# Design review: a nanobody against a formylglycine-generating enzyme family protein

An arginine on a helix, with tryptophans and further arginines in the surrounding strands and loops, marks this site on a formylglycine-generating enzyme family protein from an uncultured Thiodictyon species. The binder is a nanobody (VHH). Every structure and every effect on binding described here is computed, not measured.

Target sequence: MGYAIKSDRLLGGAPAATTANQPVANMDWTRASDACKHLGADAGLPTEAQWEYAARGGSQDAYPFPSDLAELCGYANGAGNERPEWAIRNKECSDPFKDAAPVGRFPPNSLGLYDMHGNLWEWVLDAGGNGAYADRGPDPTAEPLSTGPEWKTRVLRGGSFGDTPLRLRSAIRNWRMQQLQYPIIGFRCVRGAGRQPNP

Starting nanobody: QVQLQESGGGVVGPGGSLRLACAFSGRIFDNLQLAWFRQTPGEERDFVAAIDVFFGATSYGDFVEGRFTITRDNAKNTVNLQMNFLKPEDTADYYCAARDILELSDGFQYWGQGTQVTVSS

Predicted starting complex, target first:
């Protein structure tokens, strides 16, 4: 239980982090949601819409920062040239973090939000994204993964330190069954102007 | 878990072409990456090519020098390796491998049985 959740910024200014400033990971969706709710009556996981709005910072481009491959490693912790030859990666730059970076080591976006792109995938509130293809993700060839009572999927956003530039875009979506946990999936909490939808 | 089955190996003369296929089935992840490795007896496996199954991004080993192309056929759940301008040095067992990068493993978790490619003069 050595984790401290940083939630004092509007709309998830930074990911949830440990006291050592590492992003919190290895929590399934339910535990991440509960962790956010314990920070206050108006706290919770962001919706997918809130998350993407925050990530874009007013931009309609793939990223709210330069998209030149040589520059991306200065803005996000993804898979760069620090990875092995077999890794599918951005070969035009390296970042100093082979694994998860401490929270806030990359520049914030225009809204002051950290690590919206890369580092860890982040749980959001939405089940299977917003739609009819929730079990398949954005690729129409993906097979459904869910079966049975624990099959409900939840959306992931942002990409991780192991992902190529294509998986770091503001619009990128992924998903996993809500009871699963992985070391590259974290979360952030949001607080409105004192209000969240009551359960 | 992912199951992998290679096919398409065989014997070809120098300068010839072969097309390997890797059929994959089982639990499919949207972070699934497939790769080809090759191995000659007594040597470590060499990286040949990799592809992100869902987004199509690729990587190639340096020795490939533009001669091989990895592609996907999502309708058939296969990944293909088109090998052109084959040299005797390309003789090896070719293995398909897969990984789910969400599992944070360094390397590949799933391997096929291999298919032999022989380039004979």
């Amino acid at each position: 239980m050595g984790y401290a959740i940083k939630s004092d910024r509007l709309l998830g200014g930074a990911p949830a982090a440990t006291t050592a400033n590492q992003p919190v990971a290895n929590m399934d969706w339910t535990r991440a949601s509960d962790a956010c709710k314990h920070l206050g009556a108006d706290a919770g996981l962001p919706t997918e819409a809130q998350w993407e709005y925050a990530a874009r910072g007013g931009s309609q481009d793939a990223y709210p920062f330069p998209s030149d491959l040589a520059e991306l490693c200065g803005y996000a912790n993804g898979a760069g040239n620090e990875r092995p030859e077999w890794a599918i990666r951005n070969k035009e730059c390296s970042d100093p973090f082979k694994d998860a970076a401490p929270v806030g080591r990359f520049p914030p976006n225009s809204l002051g939000l950290y690590d919206m792109h890369g580092n860890l995938w982040e749980w959001v509130l939405d089940a299977g994204g917003n739609g009819a293809y929730a079990d398949r993700g954005p690729d129409p060839t993906a097979e459904p993964l869910s079966t049975g009572p624990e099959w409900k999927t939840r959306v992931l956003r942002g990409g991780s330190f192991g992902d190529t530039p294509l998986r770091l875009r503001s619009a990128i979506r992924n998903w996993r069954m809500q009871q699963l946990q992985y070391p590259i999936i974290g979360f952030r909490c949001v607080r409105g102007a004192g209000r969240q939808p009551n359960p | 878990q992912v199951q992998l089955q290679e096919s398409g190996g065989g014997v070809v003369g120098p300068g010839g072409s072969l097309r390997l296929a890797c059929a994959f089935s089982g639990r499919i992840f949207d972070n699934l990456q497939l790769a080809w490795f090759r191995q000659t007896p007594g040597e470590e496996r060499d990286f040949v090519a990799a592809i992100d199954v869902f987004f199509g991004a690729t990587s190639y080993g340096d020795f490939v020098e533009g001669r091989f192309t990895i592609t996907r056929d999502n309708a058939k759940n296969t990944v293909n390796l088109q090998m052109n301008f084959l040299k005797p040095e390309d003789t090896a067992d070719y293995y398909c491998a897969a990984r789910d990068i969400l599992e944070l493993s360094d390397g590949f978790q799933y391997w096929g049985q291999g298919t032999q490619v022989t380039v004979s003069s």

Numbering is sequential along each chain and follows no antibody scheme. Each candidate is made from, and compared with, the template: the best design so far.

## 1. Asp100Ser

Predicted binding after Asp100Ser is reduced, and the starting design remains the template. In CDR3, Asp100 forms a salt bridge with target Arg176. Serine, shorter and uncharged, finds no lasting partner, and the backbone hydrogen bond from binder Asp30 to target Arg167 also disappears. The lost charge pair probably explains much of the cost.

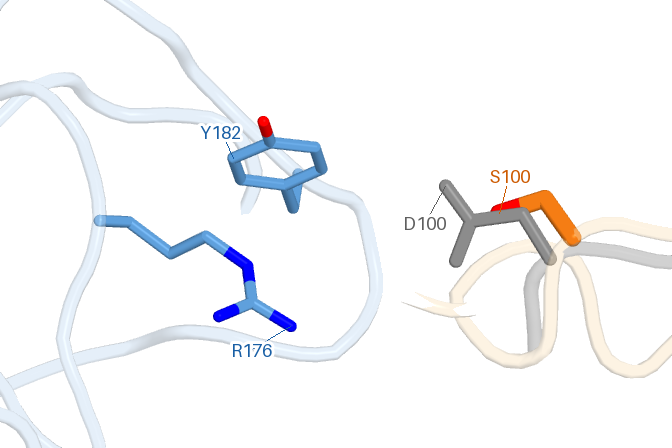
Asp100Ser beside target Arg176 and Tyr182, with the old side chain gray, the new one orange and target residues blue. Only one of the repeated predictions is pictured each time, with dashes for its possible hydrogen bonds; the text counts only contacts that most of the models share.

## 2. Ile28Thr + Asn31Val + Ile51Val

With Ile28Thr + Asn31Val + Ile51Val, the nanobody is expected to bind far less strongly. In the template, CDR1's Asn31 hydrogen-bonds to target Asn174, while Ile28 and CDR2's Ile51 only graze target Leu145 and Ile88, respectively. Valine's side chain cannot hydrogen-bond, making position 31 a suspect, but the candidate cannot be placed reliably on the target and any of its mutations could contribute.

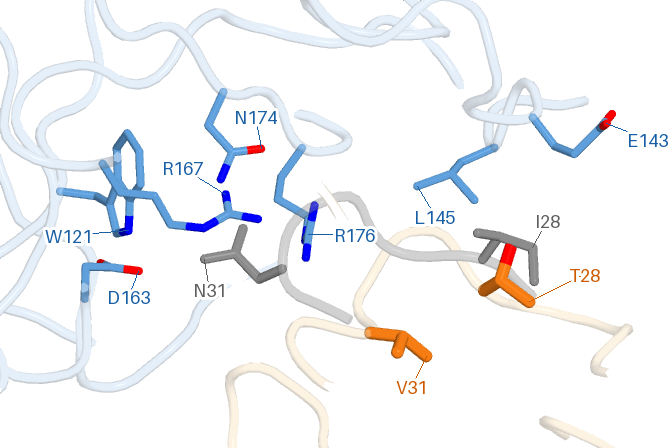
Asn31Val and Ile28Thr laid onto the template's pose, near target Leu145, Asn174 and Arg176.

## 3. Asp52Arg

The Asp52Arg mutation greatly decreases predicted affinity. Asp52 in CDR2 makes a salt bridge with target Arg167, and no dependable complex emerges after the swap. Placing a longer, positive side chain opposite an arginine plausibly turns attraction into repulsion and crowding.

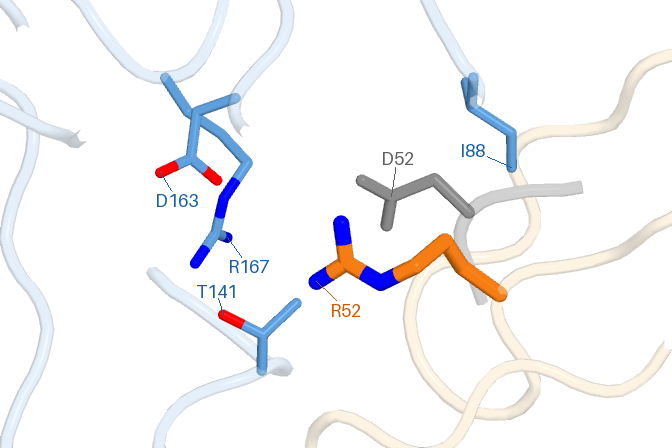
Asp52Arg with target Ile88, Asp163 and Arg167.

## 4. Thr58Asp + Asp100Tyr + Leu102Gln

Modelled binding after Thr58Asp + Asp100Tyr + Leu102Gln is sharply reduced. Leu102 in CDR3 nestles among target Trp121, Arg176, Tyr182, Ile184 and Ile185, a largely hydrophobic patch. Glutamine gains a hydrogen bond to Arg176 but packs only against that residue and Ile184.

Binder Tyr100 forfeits the salt bridge to target Arg176, and binder Phe29 loses its contact there too. CDR2's position 58 stays marginal. Lost packing and lost charge pairing probably both contribute.

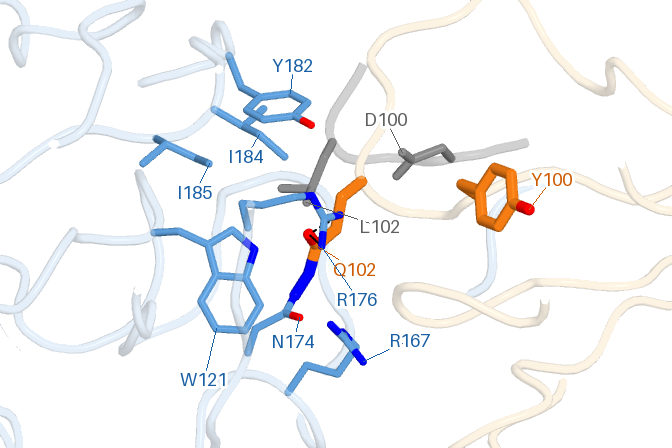
Leu102Gln and Asp100Tyr with target Trp121, Arg176, Tyr182 and Ile184.

## 5. Phe54Val

Carrying Phe54Val, the nanobody is predicted to bind about as strongly, so the template keeps phenylalanine. Either side chain at this CDR2 position only brushes target Arg167, suggesting that the ring contributes little in this template.

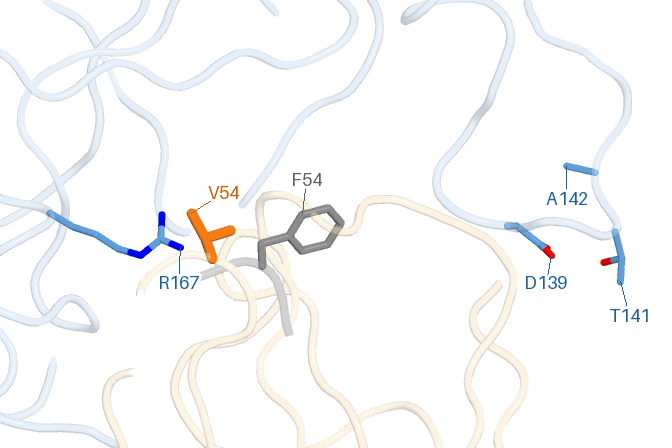
Phe54Val near target Asp139, Thr141 and Arg167.

## 6. Leu102Tyr

The Leu102Tyr mutation decreases computed affinity. Tyrosine retains most of leucine's packing and adds hydrogen bonds to target Trp121 and Asn174, while binder Gln33 gains one to the backbone of target Trp86. However, contact with target Ile185 goes, as does the salt bridge from binder Asp100 to target Arg176. The larger ring may disturb that neighboring pair at a cost the new bonds do not repay.

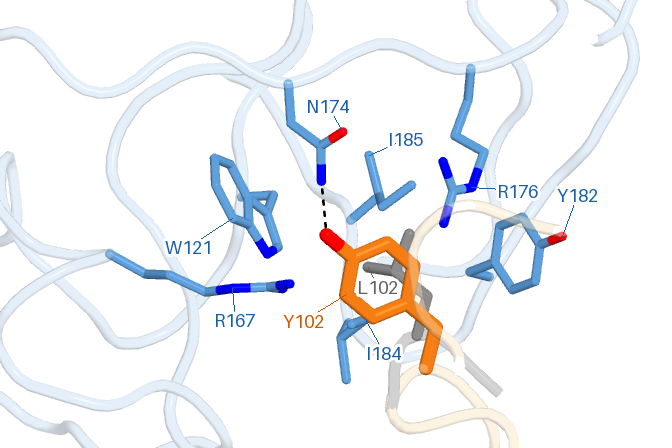
Leu102Tyr among target Trp121, Asn174, Arg176 and Ile185.

## 7. Leu102Asp

Predicted binding after Leu102Asp is greatly reduced. The candidate has no trustworthy bound arrangement to inspect. Aspartate would bring a charge and less nonpolar surface to the patch around target Trp121 and Ile184, where shedding its water is likely to be costly.

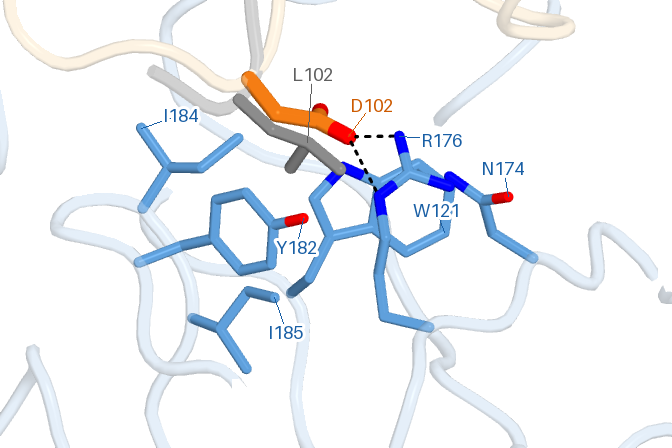
Leu102Asp with target Trp121, Tyr182, Ile184 and Ile185.

## 8. Phe54Ile

With Phe54Ile, the nanobody is expected to bind roughly as strongly, and the mutation is not kept. Isoleucine, like phenylalanine, only skims target Arg167. Binder Leu102 loses its packing against target Tyr182 without evident penalty. Position 54 again appears tolerant of a smaller hydrophobic residue.

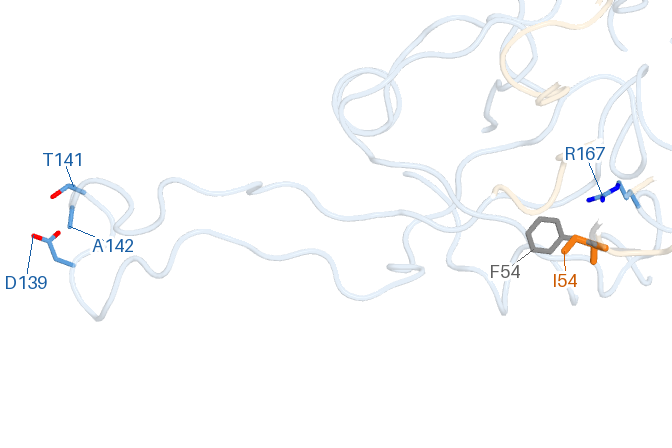
Phe54Ile near target Thr141, Ala142 and Arg167.

## 9. Asp52Trp + Gly107Trp + Phe108Ala

Together, Asp52Trp + Gly107Trp + Phe108Ala steeply decrease predicted affinity. They remove the acid that pairs with target Arg167 and the CDR3 ring that rests on target Trp86, and add bulk where Gly107 lies just within reach of that tryptophan. No reliable complex results, and each mutation is a plausible cause.

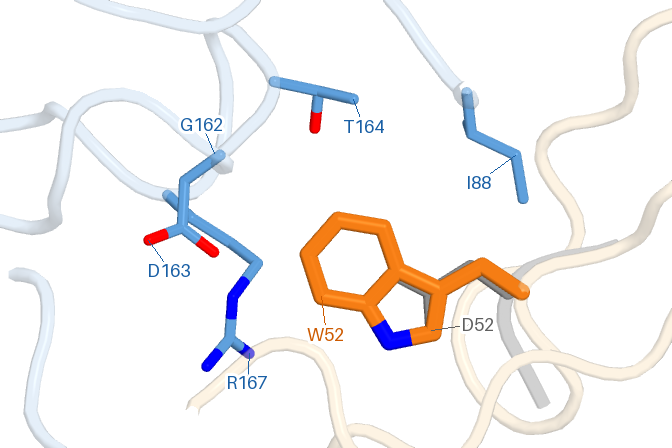
Asp52Trp with target Ile88, Asp163, Thr164 and Arg167.

## 10. Gly26Asn + Ile28Leu + Asp30Asn

Modelled binding after Gly26Asn + Ile28Leu + Asp30Asn is improved, and this CDR1 candidate becomes the template. Asn30 preserves the backbone hydrogen bond to target Arg167, adds hydrogen bonds to target Asn174 and the Trp175 backbone, and lies against Trp175. Unlike a carboxylate, its amide can donate as well as accept, which may suit this strand.

Asn26 and Leu28 make only glancing contact, with target Ala142 and Arg176. Elsewhere, binder Gln33 bonds to the target's Trp86 backbone and binder Ile101 meets target Arg167, while binder Phe29 and Leu102 lose packing on target Arg176 and Ile185, respectively. The contacts point toward Asn30, but its contribution is not isolated.

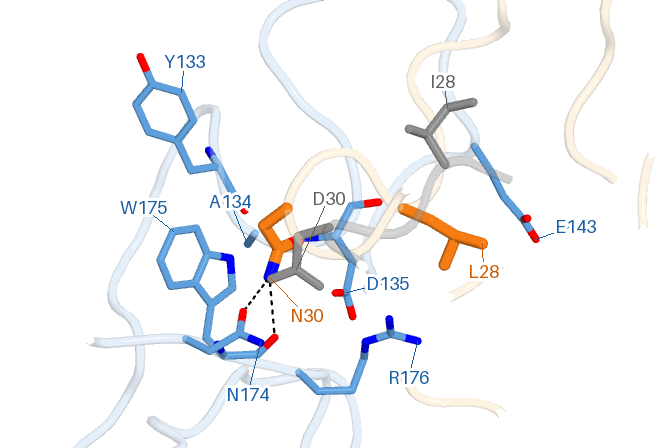
Asp30Asn and Ile28Leu with target Asn174, Trp175 and Arg176.

## 11. Phe55Val

Given Phe55Val, the nanobody is predicted to bind far more strongly, and the mutation joins the template. Phe55 in CDR2 lies against target Arg167 and Ile172; valine keeps Arg167 and trades Ile172 for Leu166 on the helix. Binder Phe54 now packs against target Arg167, binder Ala57 reaches target Thr164, and binder Asn30 gains another hydrogen bond to target Trp175.

Binder Arg99 also loses its unfavorable proximity to target Arg83, although the binder gives up Gln33's bond to target Trp86 and Glu103's contact with target Tyr182. The smaller side chain may let CDR2 settle closer, with effects across the interface.

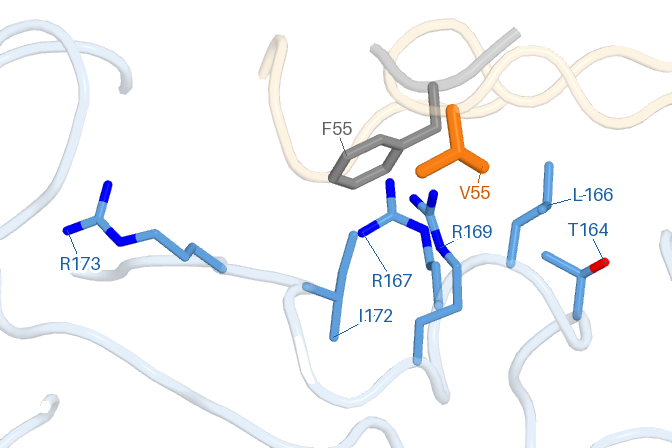
Phe55Val with target Thr164, Leu166, Arg167 and Ile172.

## 12. Asn26Trp + Asn30Met + Asn31His

The combination Asn26Trp + Asn30Met + Asn31His decreases computed affinity and is dropped. Met30 still touches target Trp175 and keeps the backbone bond to target Arg167, but loses asparagine's hydrogen bonds to Asn174 and Trp175. His31 preserves that position's bonds to the strand and also engages target Arg176. Position 26 has no stable contact either way, and binder Phe54 loses packing on target Trp175. The polar losses at position 30 may outweigh histidine's gains, though the effects cannot be separated.

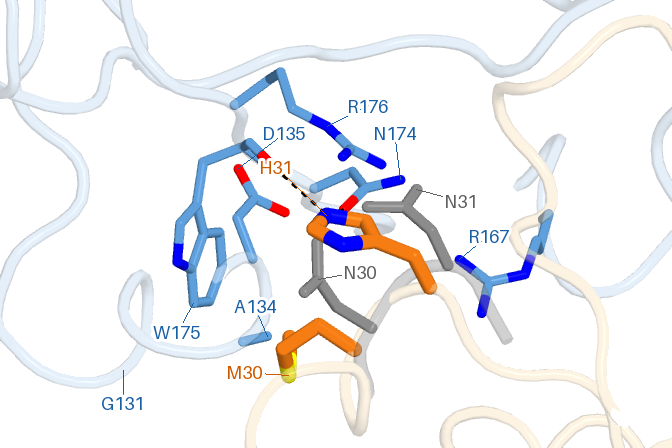
Asn30Met and Asn31His with target Arg167, Asn174, Trp175 and Arg176.

## 13. Asp106Ser

Predicted binding after Asp106Ser is essentially unchanged, and the template stands. Both residues at this CDR3 position only graze target Trp86, so the charge seems dispensable here.

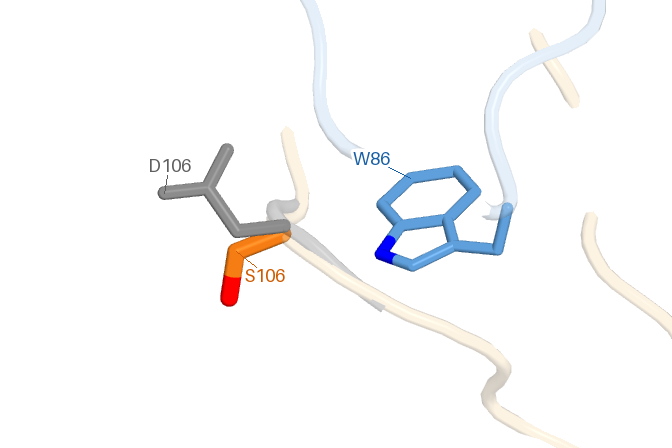
Asp106Ser beside target Trp86.

## 14. Asp52Tyr + Leu102Ile + Asp106Phe

With Asp52Tyr + Leu102Ile + Asp106Phe, the nanobody is expected to bind much less strongly. It cannot be positioned with confidence. Losing Asp52's salt bridge to target Arg167 is a likely cause, consistent with Asp52Arg. That leaves open whether isoleucine could replace Leu102 against target Arg176 and Tyr182, or whether peripheral position 106 accepts a ring.

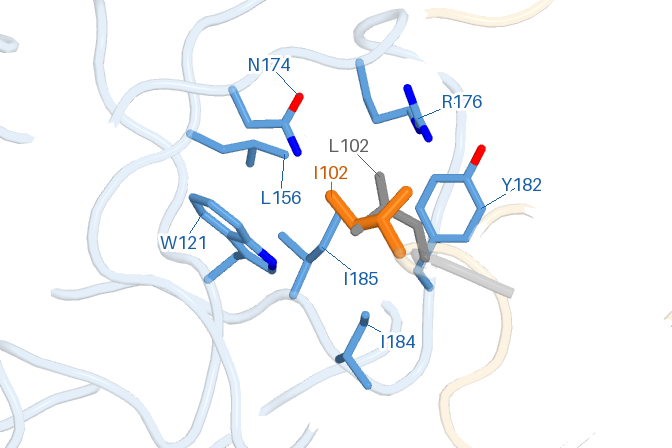
Leu102Ile among target Trp121, Arg176, Tyr182 and Ile184.

## 15. Asn26Lys + Ile101Trp + Asp106Leu

The mutations Asn26Lys + Ile101Trp + Asp106Leu greatly decrease modelled affinity. In CDR3, Trp101 keeps isoleucine's packing on target Arg167 and adds a hydrogen bond to target Asp163, while positions 26 and 106 remain peripheral. Hydrogen bonds vanish from binder Asn30 to target Trp175 and from binder Ser59 to the target's Ala87 backbone. The bulky indole may displace neighboring loops, but it is not tested alone.

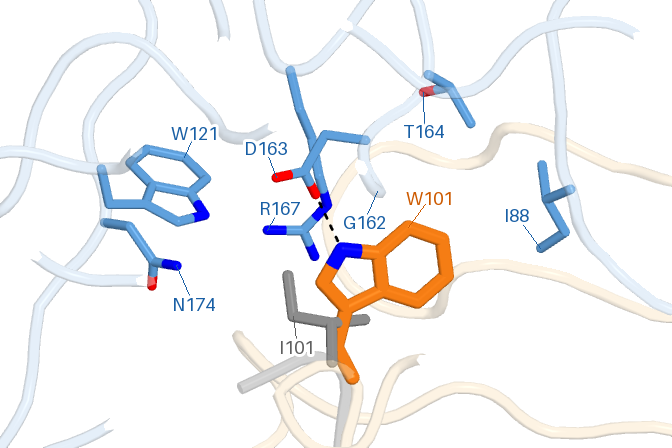
Ile101Trp with target Asp163, Arg167 and Asn174.

## 16. Asn30Ser

Computed binding after Asn30Ser is about the same, so asparagine stays. Serine retains the backbone bond to target Arg167, the hydrogen bond to target Asn174 and the packing on target Trp175. It loses the hydrogen bonds to Trp175, which therefore seem dispensable. A small, neutral polar residue may be enough.

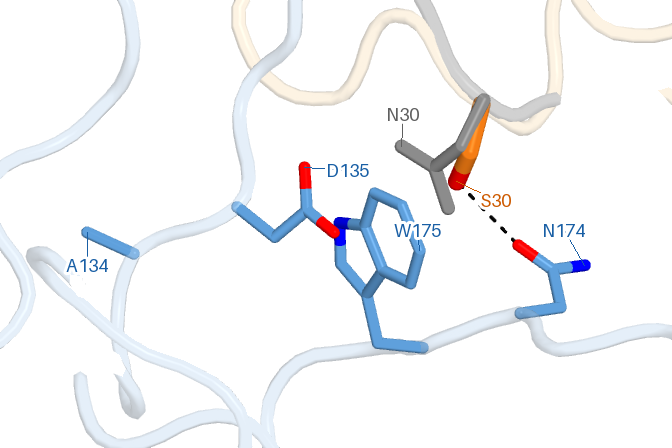
Asn30Ser with target Asp135, Asn174 and Trp175.

## 17. Ile101Arg + Leu104Gly + Asp106Glu

Carrying Ile101Arg + Leu104Gly + Asp106Glu, the nanobody is predicted to bind less strongly. Arg101 exchanges packing on target Arg167 for a salt bridge with target Asp163 and a hydrogen bond to the target's Gly162 backbone. Gly104 surrenders most of leucine's contact with target Pro183, and Glu106 stays marginal.

Binder Gln33 and Glu103 regain their earlier contacts, but binder Asn30 loses a bond to target Trp175 and binder Ala57 leaves target Thr164. The new charge pair apparently cannot offset the combined losses.

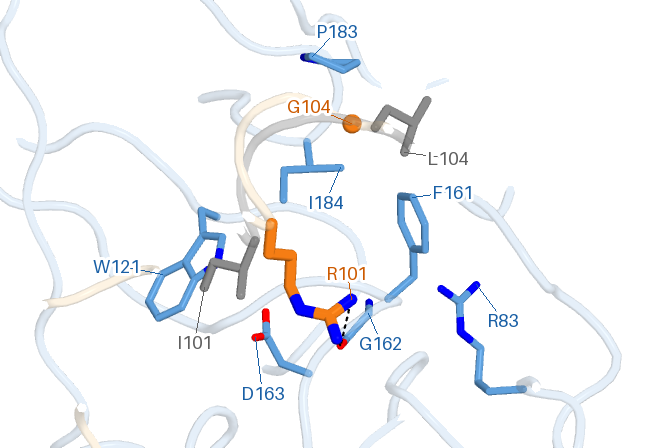
Ile101Arg and Leu104Gly with target Gly162, Asp163 and Pro183.

## 18. Arg27His + Asp52Tyr + Arg99Val

The combination Arg27His + Asp52Tyr + Arg99Val sharply decreases predicted affinity. In the template, CDR1's Arg27 rests on target Pro140, Asp52 pairs with target Arg167, and CDR3's Arg99 lies against target Trp86. As with every other replacement of Asp52, no credible complex is obtained, although the arginine mutations may add to the damage.

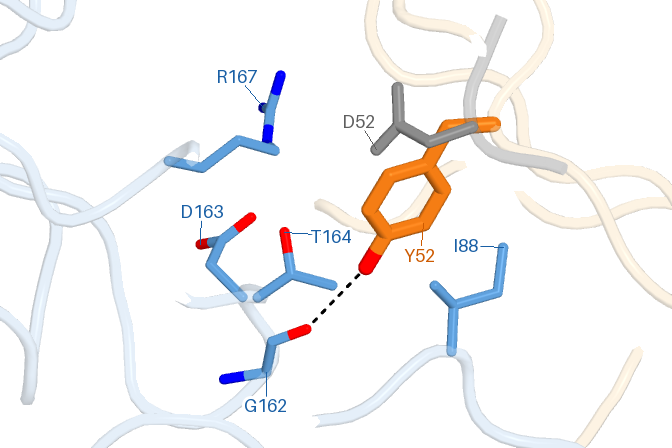
Asp52Tyr with target Ile88, Asp163, Thr164 and Arg167.

## The best design and what the target wants

The best design is candidate 11, carrying Gly26Asn + Ile28Leu + Asp30Asn + Phe55Val. It is predicted to bind far more strongly than the starting nanobody, through a confidently modelled interface.

Final sequence: QVQLQESGGGVVGPGGSLRLACAFSNRLFNNLQLAWFRQTPGEERDFVAAIDVFVGATSYGDFVEGRFTITRDNAKNTVNLQMNFLKPEDTADYYCAARDILELSDGFQYWGQGTQVTVSS

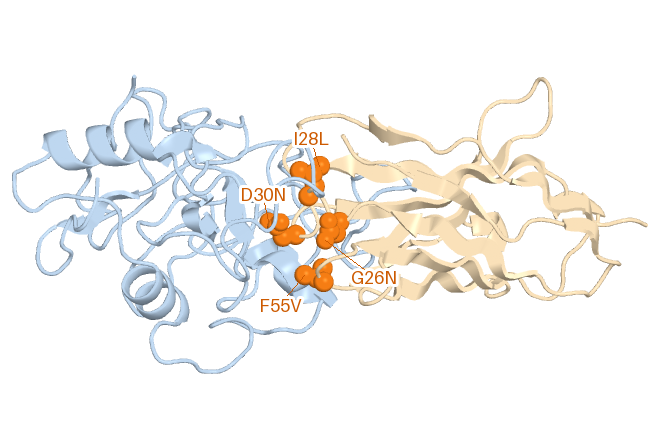
The whole final complex, with the target pale blue, the binder pale orange and side chains that differ from the start as orange spheres.

The predictions favor a binder that meets target Arg167 with Asp52 and target Arg176 with Asp100. Around these salt bridges they favor modest aliphatic side chains: valine at binder position 55 against the helix, and leucine at 102 on the hydrophobic patch. Binder Ile101 and Leu104 also look worth keeping, though that evidence comes from combined mutations.

Along the target's Asn174 and Trp175, the models favor neutral hydrogen-bonding residues: asparagine or serine at binder position 30 and, less certainly, asparagine at 31. Binder Phe47, Arg99 and Phe108 cover target Trp86, and binder Gln33, Ala50 and Ser59 cover target Ile88, but none is tested individually. Position 106 tolerates serine, and 54 tolerates smaller hydrophobic residues, at least in the starting design.

The predictions argue against removing either anchoring acid, placing polar or charged groups at 102, or using a large ring at 55 and possibly 101. They do not reward a new hydrogen bond or salt bridge that comes at the expense of this arrangement.